The target was a Fur family zinc uptake transcriptional regulator from Pseudoteredinibacter, possibly a single domain of it: MLSKMDAPAAHPDHDHQACIDAALNTARELCREKQQKLTKTREKVLRLIWDSHRPVGAYTIMDSLAEGEQKRIAPPTVYRALDFLLELGLIHRINSLNAYIGCQDPSHEHHCYFLICTSCNLAIEVDPGGFQGAVGKLQKNSGFDIRQQNMELSGMCQHCLETAGD

The starting design was a 68-residue minibinder: GIYELSIYIHASGRVSVEVALALAEAVGDLIADNAGLSQRELQRLVDRLVRERGLADDVTVDIYIRRN

Modelled complex:
């Protein structure tokens, strides 16, 4: 049972618009600090990713942009926006779902540790606990510089368990 | 070059987050203690660890280690 999936940002009754607004403000500040441009397209992609706190794939983003713009957005433009947001740490990619989620704390290290509900795709970023120590030990023992690490834990969230099991 | 480590833990609904995170740490330590082994050899050790902890019916763990 993945009980930690009840984190406040994942709850249906949190102030979702406030989370979106905070994420956009953080993006504007980070772009200003790094002398990067948060174009209209980049901002729209970020907003779409934050809309539900569930991971969203590139095709869903493309469809949503087309619906709102009365014109088709070229796939390379969307992927360039995703790459920009990934590079700045404003979003994360969830490898097992081939989808994207907003980063709760872009000012800190880019952690790729997630709890994922296999039924509803709710995804929650988690602290690694002692796993960071294991990575440090691996670098020492192997002599390699570990530059990217990923941990994804999948199961069923409490809500889906209650709905399925009665 | 760049070196990547990914751990995927797939758990049934009976496995708590605390158990899954502790397992992730133990898997990381196992890999670190056996860094000279191939990914296939490490996967076999991970599978044994999962069985020794009584989790084989509830958990599968896939590891991926990649270099550029």

In the starting model, the binder's first strand paired with the target's backbone from R147 to S154. Its first helix lay across target L153 and M151 and continued along the target helix running from G130 to S142. All structures and binding effects here come from computation, not experiment. Each variant was built on the template, the best design up to that point, and compared with it.

## Variant 1: S16T, L21R

With S16T and L21R, the binder ranked lower. Its helix residue L21 had rested against target L153, whereas arginine only grazed L153 and its neighbors. Position 16 lost a faint contact with target M1. A charged side chain is a poor partner for leucine, so lost nonpolar packing is a plausible cause.

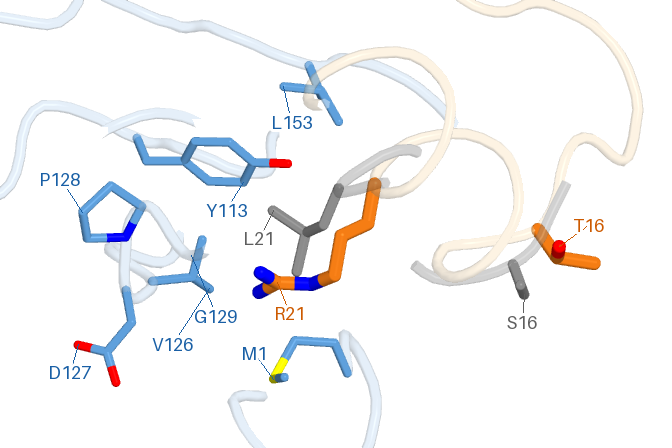
L21R and S16T near target M1, D127 and L153, with old side chains gray, new ones orange and target residues blue. Each close-up shows one of several predicted models, with close polar atoms joined by dashes; some don't hold up in repeat predictions, and the text doesn't count them.

## Variant 2: E4Q, Y8A, I9V

The strand changes E4Q, Y8A and I9V were computed to be strongly unfavorable. Binder Y8 had hydrogen-bonded to target N95 and N150 and lain against E152, while I9 met L153 and E4 met Q148. The variant could not be placed reliably. Removing the tyrosine ring and shortening I9 may have left the paired strand too little support.

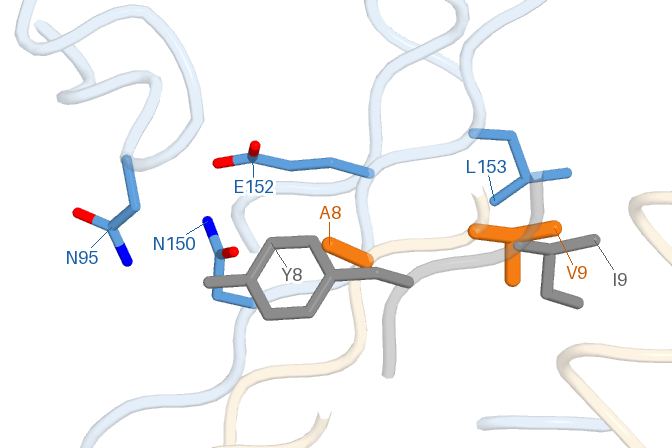
I9V and Y8A beside target N95, N150, E152 and L153.

## Variant 3: V17Q, L21Y, D29T

The helix changes V17Q, L21Y and D29T were predicted to worsen binding, and the binder's position became uncertain. Its V17 had touched target L2 and L115, and L21 had touched L153; D29 was peripheral. Polar glutamine and bulky tyrosine probably suited this leucine-rich surface less well.

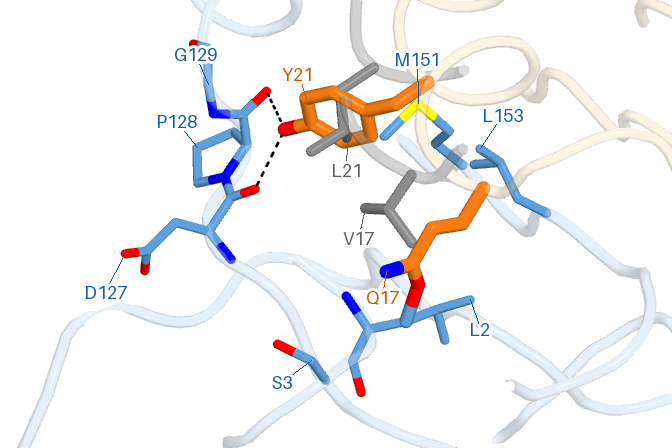
L21Y and V17Q with target L2, P128, M151 and L153.

## Variant 4: Y8Q, S12D

Combining Y8Q with S12D lowered the ranking. No dependable model of the complex emerged. The binder's loop residue S12 had hardly met the target, so suspicion falls on position 8: glutamine can form hydrogen bonds, but lacks the flat ring that covered target N95 and E152.

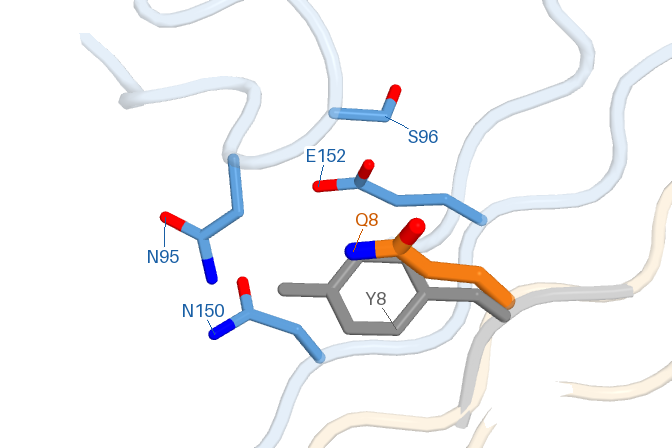
Y8Q next to target N95, S96, N150 and E152.

## Variant 5: A24G, A32E, D33E

A24G, A32E and D33E together ranked far lower, with no convincing placement. Binder A24 had touched target M151, A32 had nestled against K137 and L138, and D33 had formed a salt bridge with K137. Glycine removes a packing methyl group and tends to destabilize helices, while glutamate may have crowded position 32.

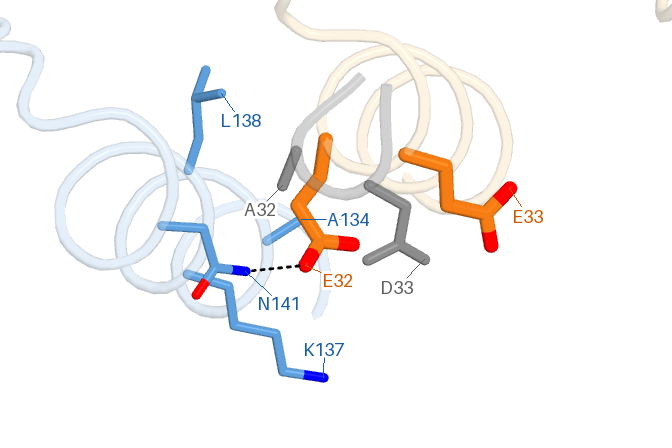
A32E and D33E facing target A134, K137, L138 and N141.

## Variant 6: I2L, E25K, A32L

The binder carrying I2L, E25K and A32L was predicted to bind much worse, and its binding mode was unresolved. Its I2 had made no lasting contact, but E25 lay against target G130, and the backbone of A32 hydrogen-bonded to target N141. So close an approach may leave no room for leucine, although the charge reversal at 25 could also have mattered.

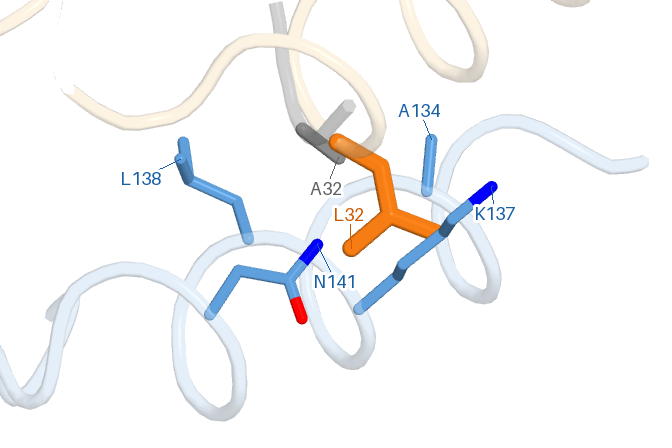
A32L, laid onto the earlier design's pose, near target K137, L138 and N141.

## Variant 7: Y8H, A11Q, E25Y

Y8H, A11Q and E25Y were computed to be very unfavorable. Histidine shortened the binder's reach toward target N95, tyrosine brought a large ring to the spot beside target G130, and glutamine enlarged the residue paired with target S154. Without a trustworthy structure, these effects could not be separated.

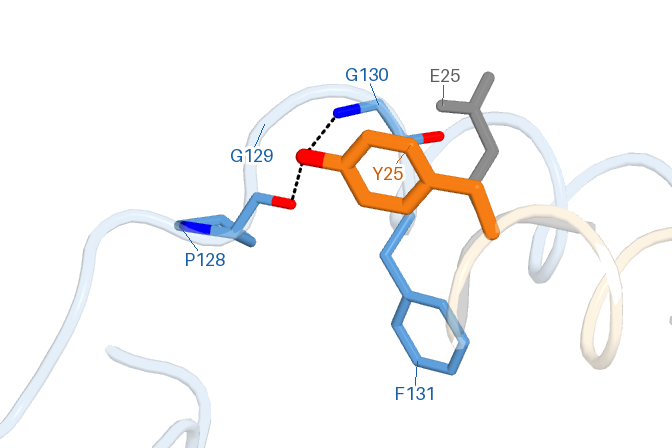
E25Y beside target P128, G129, G130 and F131.

## Variant 8: R14H, E18L, R67F

R14H, E18L and R67F left the ranking about the same, and the template was kept. Binder E18 lost its salt bridge to target K4, R14 lost a glancing contact with target M1, and position 67 stayed out of the interface. Binder D29 gained a salt bridge to target K137. Either that compensated, or the target's N-terminus contributed little.

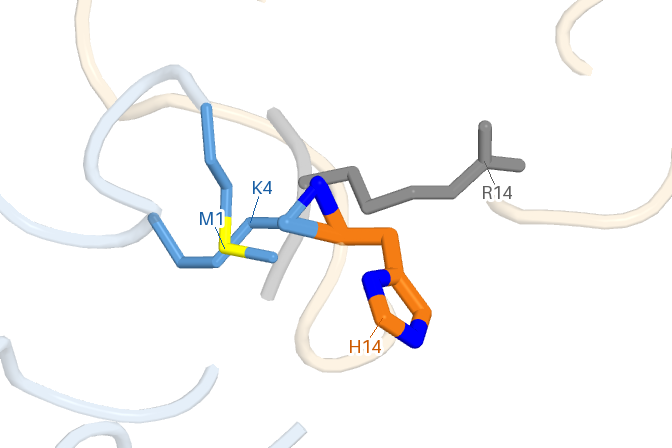
R14H near target M1 and K4.

## Variant 9: G1E, Y3L, A11L

With G1E, Y3L and A11L, the binder was predicted to bind better and became the template. Its E1 now reached target F144, where glycine had made no stable contact. L3 kept the backbone bond to target R147 and added packing against F144 and I146, while L11 added side-chain contact with target S154. Covering the nonpolar residues of the target loop may have secured the start of the strand, though no change was tested alone.

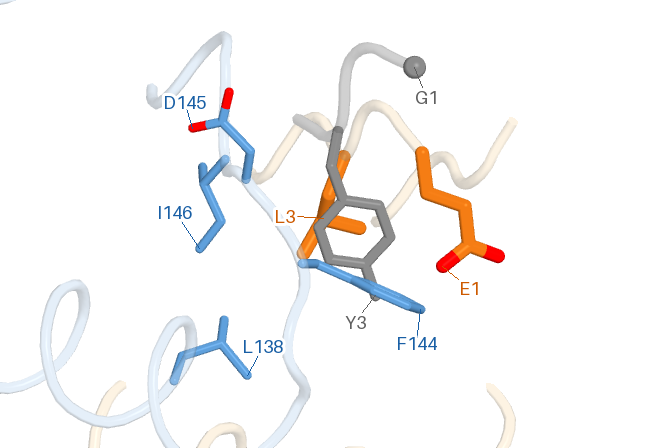
Y3L and G1E against target L138, F144, D145 and I146.

## Variant 10: I31L, A35V

The pair I31L and A35V ranked higher and was carried forward. In the loop after the binder's helix, A35 had only skimmed target L138 and S142; the larger valine settled against N141 and S142. Meanwhile, position 31 eased away from target L138, and L11 lost its side-chain packing with target S154. Better coverage of the target helix's end is a reasonable explanation.

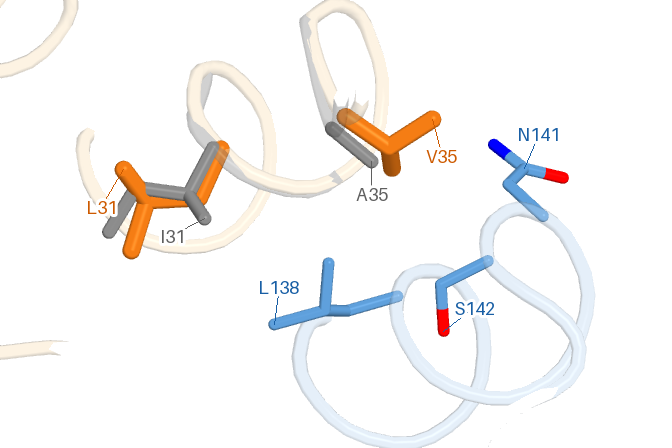
A35V and I31L with target L138, N141 and S142.

## Variant 11: I2T, I7G, V17F

A large drop in rank followed I2T, I7G and V17F, and the complex could not be modeled with confidence. Binder I7 had both paired with the target strand and packed against target F131. Glycine removes that packing and makes a strand more flexible. Phenylalanine may also have been too large where V17 met target L115, and threonine offered less nonpolar surface where I2 met target R147.

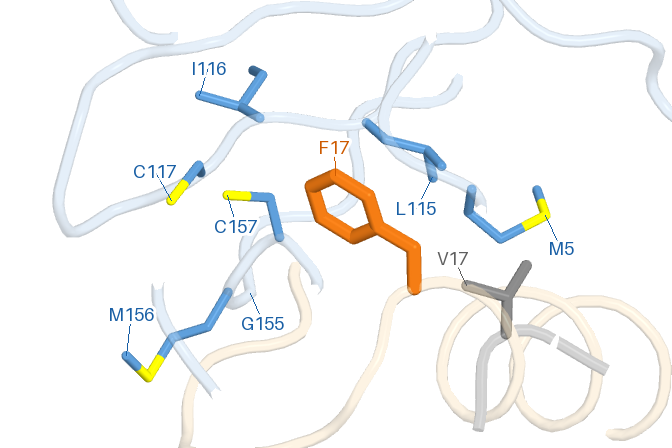
V17F near target L115, C117, G155 and M156.

## Variant 12: L3M, G28N

L3M with G28N was predicted to bind far worse. Locally, contacts grew: binder M3 reached target L138, F144 and I146, and N28 pressed on F131 and A134 and hydrogen-bonded to Q149. Elsewhere, binder I7 lost target F131, and A20 and L21 lost target L153. A side chain at 28 may have wedged the helix away from its seat, a reminder to inspect the whole interface after a local gain.

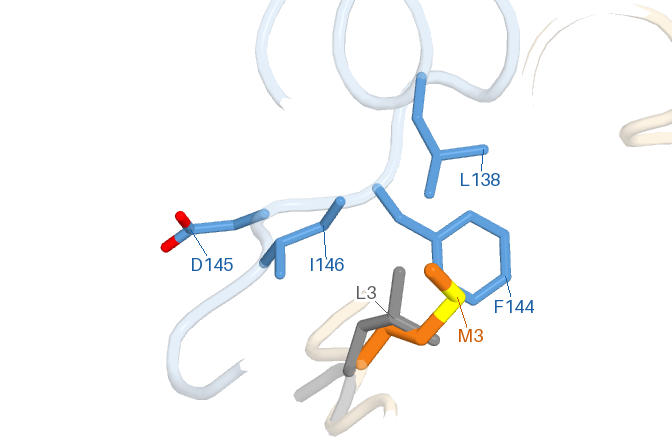
L3M among target L138, F144, D145 and I146.

## Variant 13: L3M, Y8M, I9R

Changing the strand with L3M, Y8M and I9R was computed to be highly unfavorable, and left no credible binding mode. Arginine brought a charge to where binder I9 had met target L153, and methionine removed the ring that lay on target N95 and E152. Either could explain the result, as could L3M, shared with the previous variant.

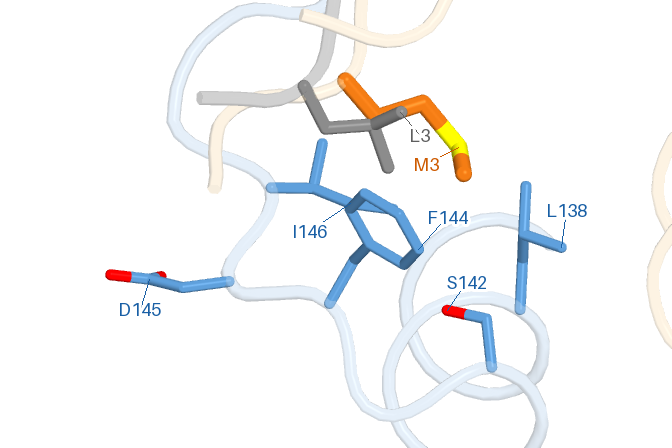
L3M near target L138, S142, F144 and I146.

## Variant 14: H10R, L11A, D29Q

H10R, L11A and D29Q ranked higher, giving a new template. Binder Q29 hydrogen-bonded to target K137, which the shorter aspartate had only brushed. R10 gave up histidine's hydrogen bond to target S154, while the restored A11 kept the backbone pairing there. Binder E1 left target F144, but I2 gained a backbone bond to target D145, E4 bonded to N95, and L5 reached V135. The benefit may have come from Q29, a better-seated strand, or both.

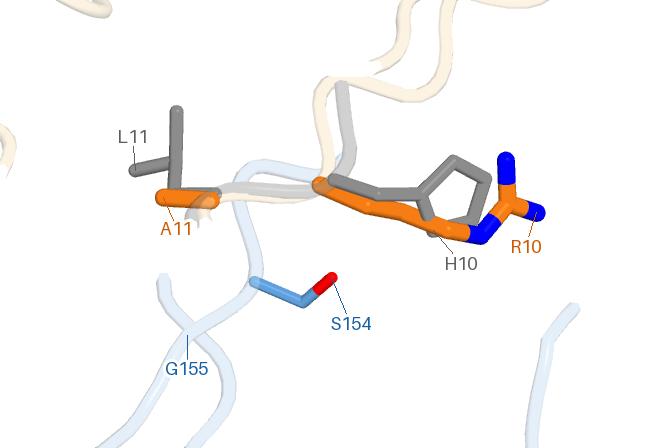
L11A and H10R beside target S154 and G155.

## Variant 15: I7V, Y8R, R10N

Predicted binding was worse with I7V, Y8R and R10N. Binder V7 retained the backbone bonds and the contact with target F131, and position 10 remained marginal. R8 formed a salt bridge with target E152 and touched S96, but lost tyrosine's packing and hydrogen bond with N95. The charge pair apparently did not repay the loss of the ring, although the smaller valine may share the blame.

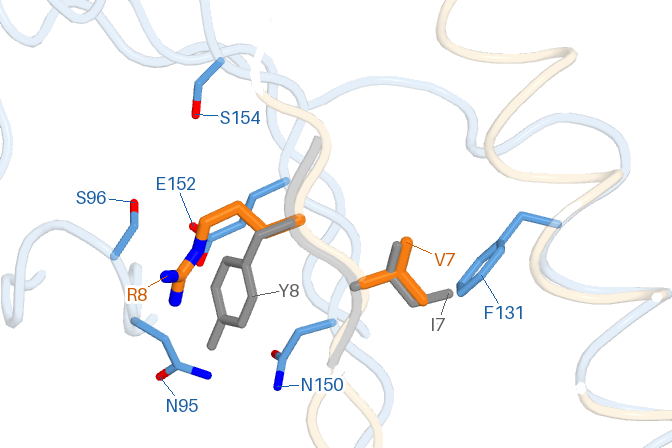
I7V and Y8R with target N95, S96, F131 and E152.

## Variant 16: E4S, E25D, G28F

The variant with E4S, E25D and G28F ranked lower. Binder S4 lost glutamate's hydrogen bonds to target N95 and N150, and D25 touched target F131 instead of G130. F28 spread across target F131, A134, V135 and M151, while binder L5 and I7 lost V135 and F131. As in variant 12, filling position 28 seemed to displace existing packing.

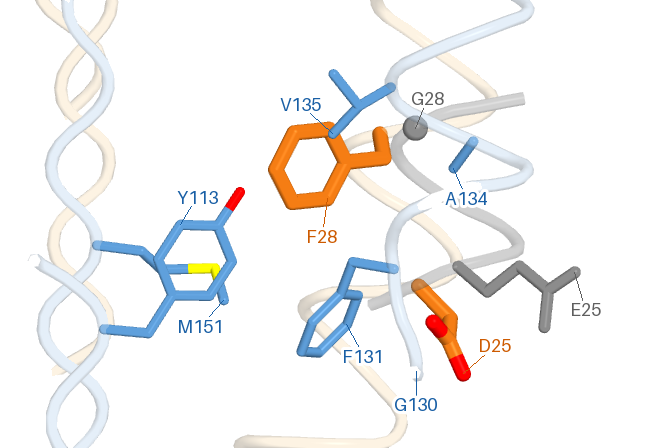
G28F and E25D facing target G130, F131, A134, V135 and M151.

## Variant 17: E1V, E4S, A24L

E1V, E4S and A24L were predicted to make binding much worse. Binder position 1 traded a salt bridge with target R147 for contact with F144, and S4 again lost the bonds to target N95 and N150. L24 touched target F131 and M151 just as alanine had, but binder I2 lost its backbone bonds to target D145 and R147. Lost polar anchors and extra bulk under the helix may both have loosened the strand's start.

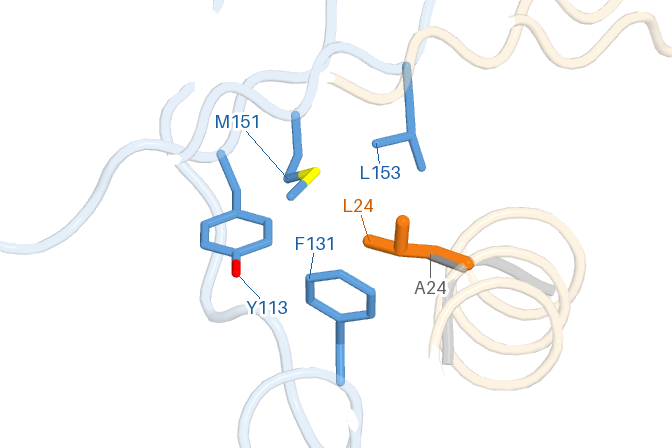
A24L against target Y113, F131, M151 and L153.

## Variant 18: L3I, A24G

Together, L3I and A24G ranked far lower. Binder G24 scarcely reached target F131 and M151, where alanine had packed. I3 kept the backbone bond to target Q148 and added one to R147, but binder I2 lost its pairing and E4 lost target N95. Glycine probably left a gap and a less stable helix, though the branched isoleucine may also have disturbed the strand.

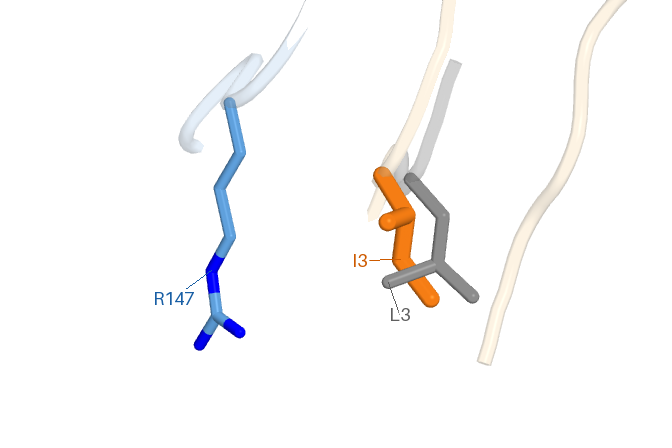
L3I next to target R147.

## Variant 19: Y8K, A24F, A32Y

The combination of Y8K, A24F and A32Y was computed to be strongly unfavorable, with no reliable placement. Lysine removed the binder's ring from target N95 and E152. Large aromatics replaced the alanines that fitted against target F131 and M151, and against K137 and L138, probably preventing the helix from approaching closely.

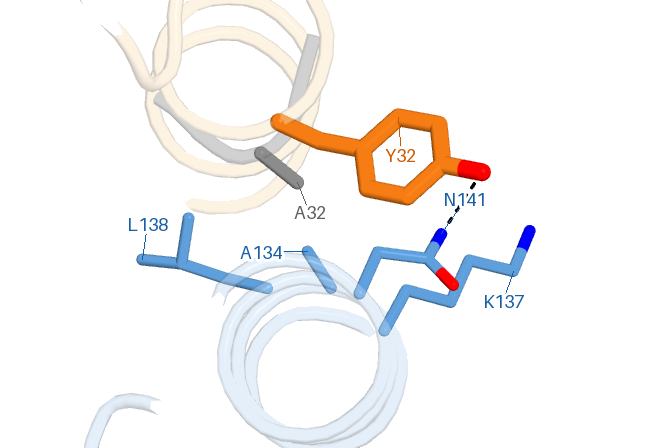
A32Y facing target A134, K137, L138 and N141.

## What the target wants

Variant 14 was the best design overall and ranked far higher than the start, with a confidently predicted interface. It carried G1E, Y3L, H10R, D29Q, I31L and A35V: EILELSIYIRASGRVSVEVALALAEAVGQLLADNVGLSQRELQRLVDRLVRERGLADDVTVDIYIRRN

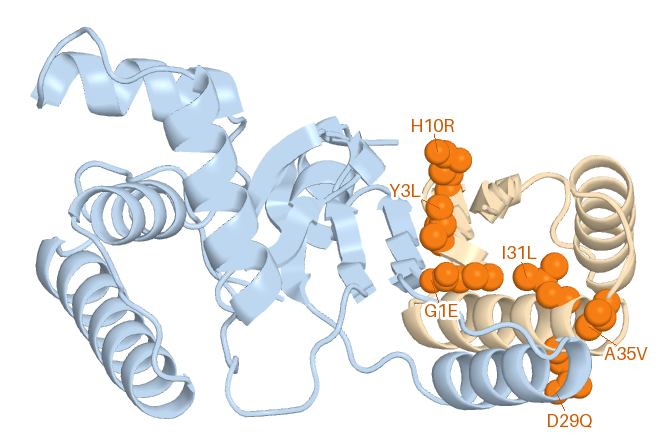
The final complex, with the target pale blue, the binder pale orange and side chains that differ from the start as orange spheres.

Because changes always came in groups, preferences at single positions are inferences. The predictions favor a binder strand paired along target D145 to S154, with nonpolar L5, I7 and I9 meeting target V135, F131 and L153. On its other face, they favor glutamate at 4 and tyrosine at 8, addressing target N95, N150 and E152. Every variant that replaced either ranked lower.

On the binder helix, the models favor aliphatic V17 and L21 against target L115 and L153, alanine at 24 and 32, and glycine at 28. Around the edges, they favor E1 near target R147, leucine at 3, Q29 reaching target K137, and V35 against target N141 and S142.

The predictions argue against charges facing target L153, glycine at binder positions 7 or 24, and added bulk at 24, 28 or 32, where the helix sits closest against the target's surface.